A protein surface that mixes acidic side chains, lysines and small hydrophobic patches poses a chemical problem: a binder must cover the greasy parts without stranding the charges that it pulls away from water. The target here, a cupin type-2 domain-containing protein, offers such a surface along its strands and adjoining loops, and the binder is a nanobody. Every structure and binding effect described below is computed, and none has been measured.

Target sequence: MKGFVTDIEKQTLENDNFRKVLYTSEHNQLVLMSLLPKEEIGLETHADNDQFFRFEKGEGKCLIDGNECELKDGVAVIVPAGAEHNIINTSETEPLKLYTLYSPPHHKDGLVRKTKEEAEADSPEFDGETTE

Starting nanobody: QVQLQESGGGLVQAGGSLRLSCAVSGSISNIFSTGWYRQAPGKQREFVASILSTGITLYRDSVKGRFTISRDNAKNTVYLQMNSLKPEDTAVYYCNANLRRSSGYFQTYQYWGQGTQVTVSS

Residues are numbered sequentially along each chain, not by an antibody scheme. At the outset, the nanobody's Ser33, Tyr37 and Asn98 hydrogen-bond to the target's Glu68, while its Phe47 and Leu58 rest on the target's Leu63 and Ile88, respectively. Each variant is compared with the working design, the best one so far.

N96R replaces a CDR3 asparagine that only grazes the target's Glu68. The variant is predicted to bind more weakly and is set aside. No reliable binding pose emerges, so its contacts are unknown. Arginine might seem a natural partner for glutamate, but it may be too long for this spot.

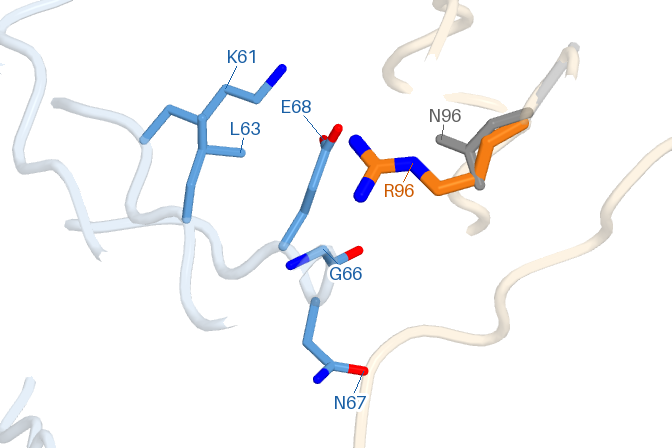
N96R overlaid on the earlier pose near Gly66, Asn67 and Glu68, with the old side chain gray, the new one orange and target residues blue. In every panel, a dashed line is a polar contact in that particular model; some don't hold up in repeat predictions, and the text doesn't count them.

L58E and F106K come together. In CDR2, Leu58 lies against the target's Lys61 and Ile88; in CDR3, Phe106 pairs its backbone with the target's Glu70 and also contacts Lys72 and Val75. The modelled interaction gets weaker, and neither mutation is kept. The complex is too uncertain to read. Both mutations put charge beside hydrophobic target residues, a plausible cost, but their effects cannot be separated.

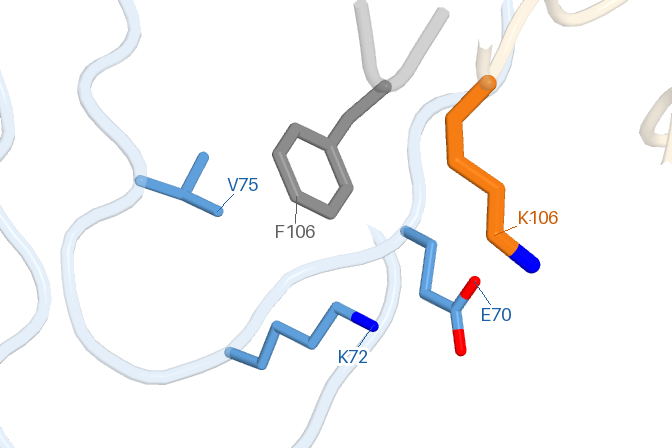
F106K overlaid on the earlier pose, with the target's Glu70, Lys72 and Val75.

T57S removes a methyl group from a CDR2 threonine that brushes the target's Lys38. Predicted binding is essentially unchanged, and threonine stays. The serine makes no lasting contact, suggesting that this side chain matters little to the interface.

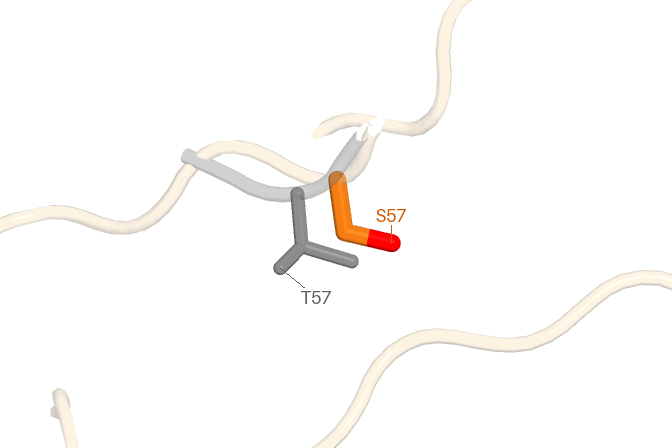
T57S, with no target residue near enough to draw.

L58I moves the branch point of the side chain that lies against the target's Lys61 and Ile88. This variant is predicted to bind more tightly and becomes the working design. Ile58 keeps the contact with Ile88 but not with Lys61. The contacts alone do not explain the gain, though branching closer to the backbone may suit the local shape.

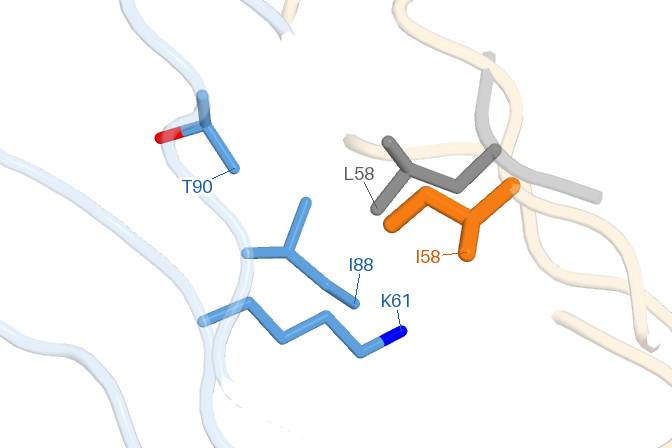
L58I beside the target's Lys61, Ile88 and Thr90.

L52H puts a polar ring in place of the CDR2 leucine that leans on the target's Thr90. The modelled interaction weakens, so leucine stays. The variant has no dependable pose; perhaps histidine gives up nonpolar contact without enough compensation in these surroundings.

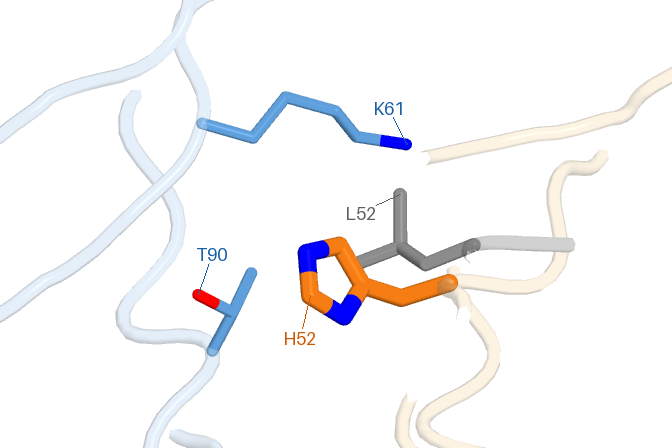
L52H near the target's Lys61 and Thr90.

N98E and R100K alter CDR3, where Asn98 hydrogen-bonds to the target's Glu68 and Arg100 forms a salt bridge with its Glu70. The pair is predicted to bind much more weakly and is dropped. The model cannot place this variant with confidence. A glutamate facing Glu68 would be expected to repel it, while lysine keeps arginine's charge but changes its reach. Either could contribute.

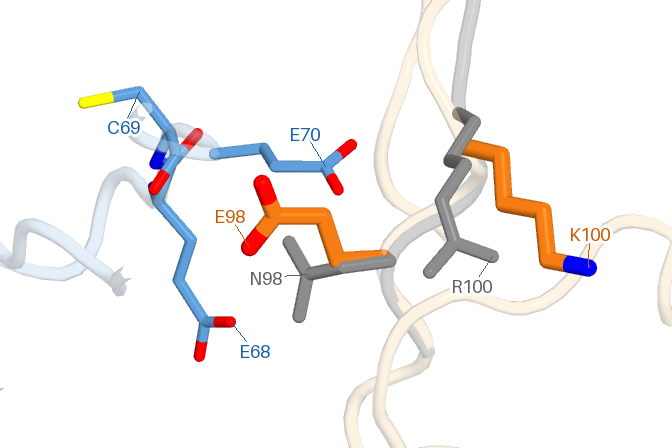
N98E and R100K overlaid on the earlier pose, with the target's Glu68, Cys69 and Glu70.

L52S swaps the leucine resting on the target's Thr90 for a small hydroxyl-bearing side chain. Predicted binding becomes far weaker, and the working design stands. No trustworthy pose is found. Serine probably leaves empty the space that leucine fills, with too little reach to find a polar partner instead.

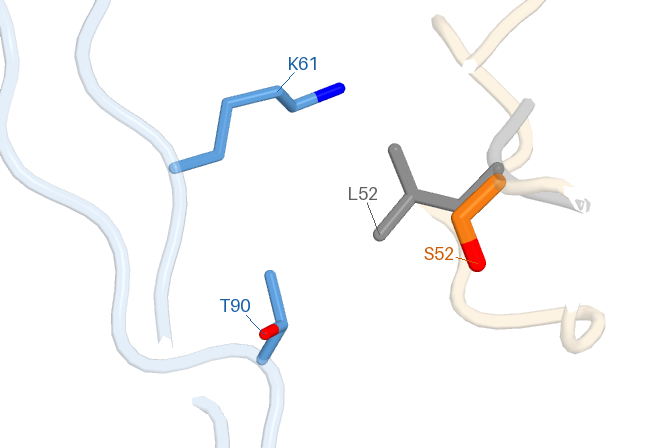
L52S near the target's Lys61 and Thr90.

R100E reverses the charge of the arginine paired with the target's Glu70. The modelled interaction gets much weaker, and arginine is retained. Although the pose is unresolved, a likely cause is that an attraction has become a repulsion between carboxylates.

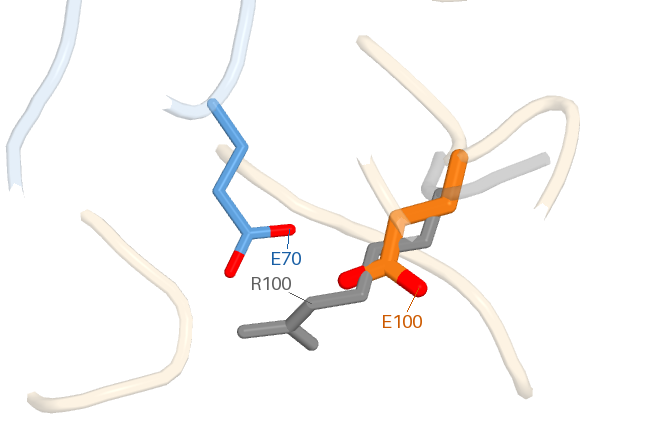
R100E with the target's Glu70.

L52H now appears together with T54D in CDR2. Leu52 sits against the target's Thr90, while Thr54 has no consistent partner. This variant is predicted to bind much more tightly, and both mutations enter the working design. His52 hydrogen-bonds to the target's Lys61 and Glu68, and Asp54 forms a salt bridge with Lys61, despite lying near the acidic Glu70. Nearby, the nanobody's Ser33 and Ser50 lose their hydrogen bonds to Glu68 and Lys61, respectively, and its Phe32 shifts from Lys61 toward Glu68 and Cys69.

Since L52H alone weakens predicted binding in the same background, Asp54 makes the difference between those variants, perhaps by holding Lys61 where histidine can engage it. T54D is never tried alone, so how much the histidine adds remains open.

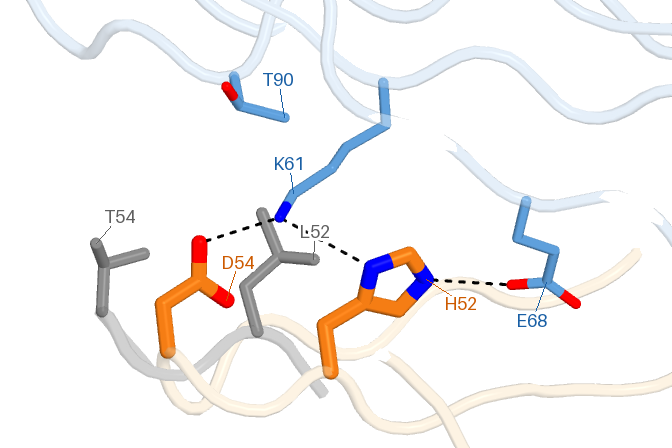
L52H and T54D with the target's Lys61, Glu68 and Thr90.

F106L trims the CDR3 ring that spans the target's Glu70, Lys72 and Val75. The modelled interaction gets stronger, and leucine is carried forward. Leu106 retains only the Val75 contact, while elsewhere the nanobody's Lys64 gains a salt bridge to the target's Glu40. A smaller hydrophobic group may cover the valine without crowding its charged neighbours, letting the nanobody settle differently.

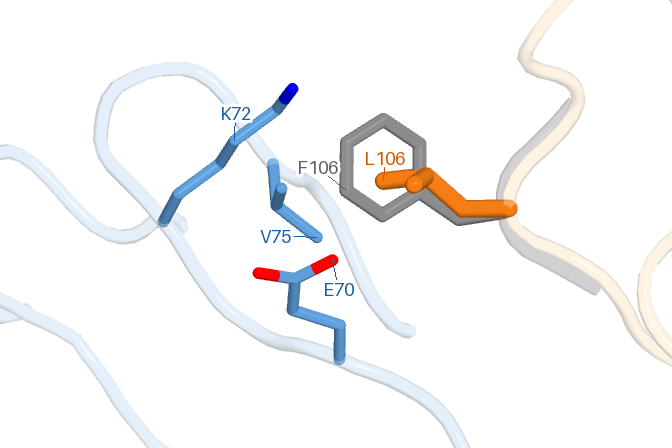
F106L with the target's Glu70, Lys72 and Val75.

L106G removes the side chain that covers the target's Val75. The variant is predicted to bind more weakly, so Leu106 remains. Glycine holds no steady contact, and the nanobody's Thr108 loses its hydrogen bond to the Glu68 backbone, although Arg100 regains a salt bridge with Glu70. Lost packing and a floppier loop are both plausible costs.

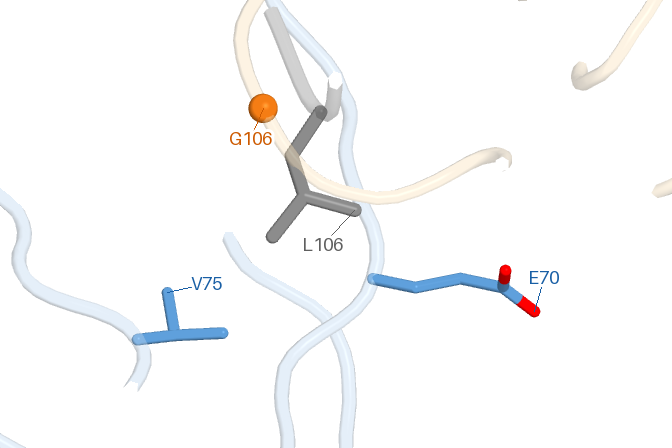
L106G with the target's Glu70 and Val75.

I56S and N96Y change CDR2 and CDR3 at once. Ile56 rests on the target's Thr90, and Asn96 by now hydrogen-bonds to the backbone of its Gly66. Binding is predicted to be much weaker, and both are discarded. Without a credible pose, neither can be singled out: serine may sacrifice packing, and tyrosine, like arginine earlier, may be too large for position 96.

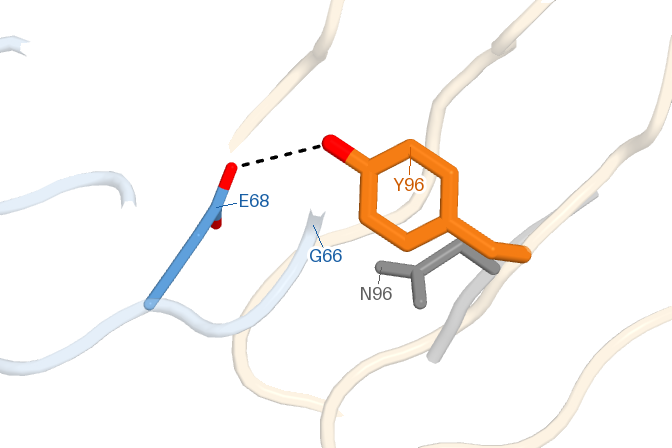
N96Y with the target's Gly66 and Glu68.

L106P and Q110R both fall in CDR3, where Leu106 covers the target's Val75 and Gln110 touches its Gly66 and hydrogen-bonds to Asn67. The modelled interaction is about as strong as before, and the working design is unchanged. Pro106 only skims Cys69 and Glu70, whereas Arg110 hydrogen-bonds to the Asp65 backbone and lies along Gly66 and Asn67. The salt bridge from the nanobody's Lys64 to Glu40 disappears. Gains and losses may cancel, or proline's rigidity may spare it the cost seen with glycine.

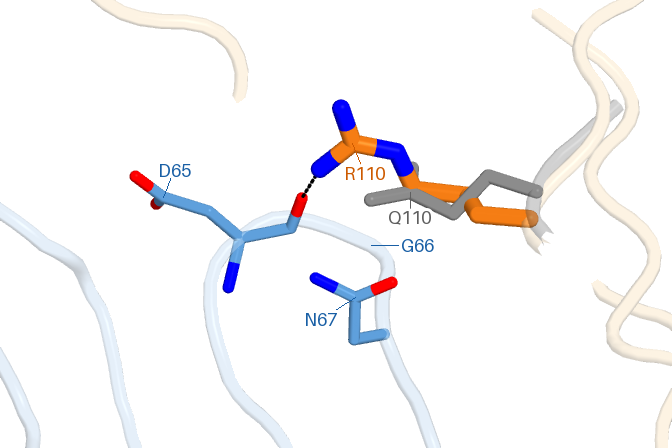
Q110R with the target's Asp65, Gly66 and Asn67.

F32H changes the CDR1 ring that lies across the target's Lys61, Glu68, Cys69 and Glu70. Predicted binding holds roughly level, and phenylalanine stays. His32 hydrogen-bonds to Glu70 and the Glu68 backbone but covers less of the strand, while the nanobody's Lys64 and Thr108 lose their polar links to Glu40 and Glu68. The new bonds appear merely to repay what is lost.

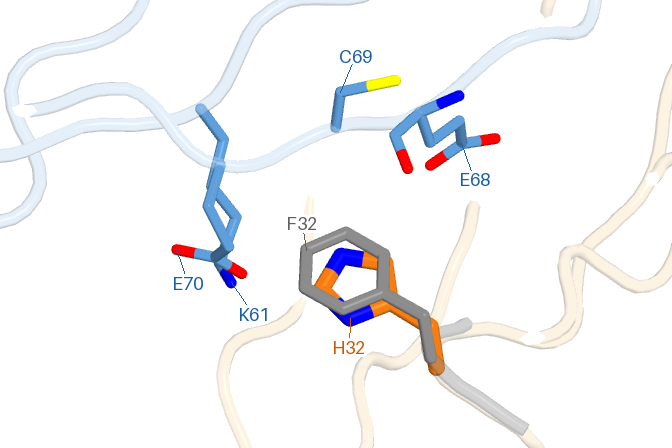
F32H with the target's Lys61, Glu68, Cys69 and Glu70.

I58L restores the original leucine where isoleucine now touches the target's Lys61, Leu63 and Ile88. The variant is predicted to bind about equally well, and Ile58 is kept. Leucine contacts only Ile88. The earlier preference for isoleucine thus seems to depend on the rest of the interface, which has since changed.

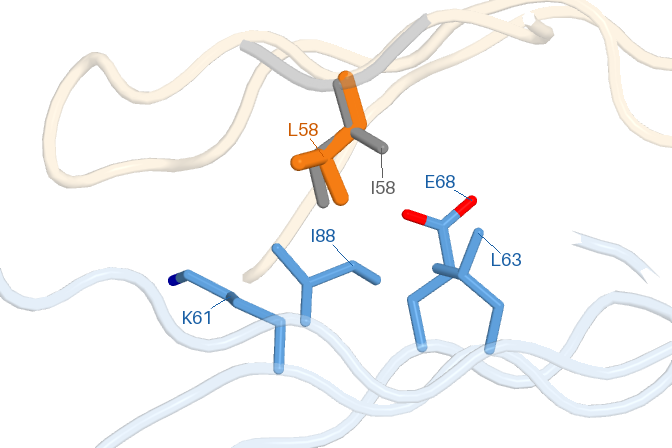
I58L with the target's Lys61, Leu63, Glu68 and Ile88.

The best design overall carries L52H, T54D, L58I and F106L. It has a confidently modelled interface and is predicted to bind much more tightly than the starting nanobody.

Final nanobody: QVQLQESGGGLVQAGGSLRLSCAVSGSISNIFSTGWYRQAPGKQREFVASIHSDGITIYRDSVKGRFTISRDNAKNTVYLQMNSLKPEDTAVYYCNANLRRSSGYLQTYQYWGQGTQVTVSS

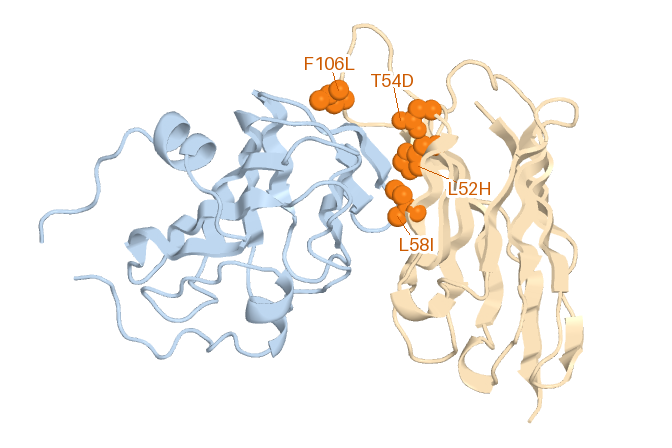
The final complex, with the target pale blue, the nanobody pale orange and the side chains that differ from the start as orange spheres.

For this target, the predictions favor a polar network around its Lys61 and Glu68, supplied by the binder's His52 and Asp54 as a pair and supported by Tyr37, Ser50 and Asn98. Around that network they favor hydrophobic cover: isoleucine or leucine at binder position 58 for the target's Ile88, and leucine over phenylalanine or glycine at 106 for its Val75. Binder position 32 accepts either ring tried, and the modest Asn96 suits the target's Gly66 backbone.

The predictions disfavor bulky replacements at binder position 96, serine or an unaccompanied histidine at 52, and glutamate at 100 near the target's Glu70. Evidence from paired mutations also cautions, less firmly, against an acid at 98, charges at 58 and 106, and shrinking Ile56. More contacts do not by themselves mean tighter predicted binding, and a mutation's value can change with its neighbours.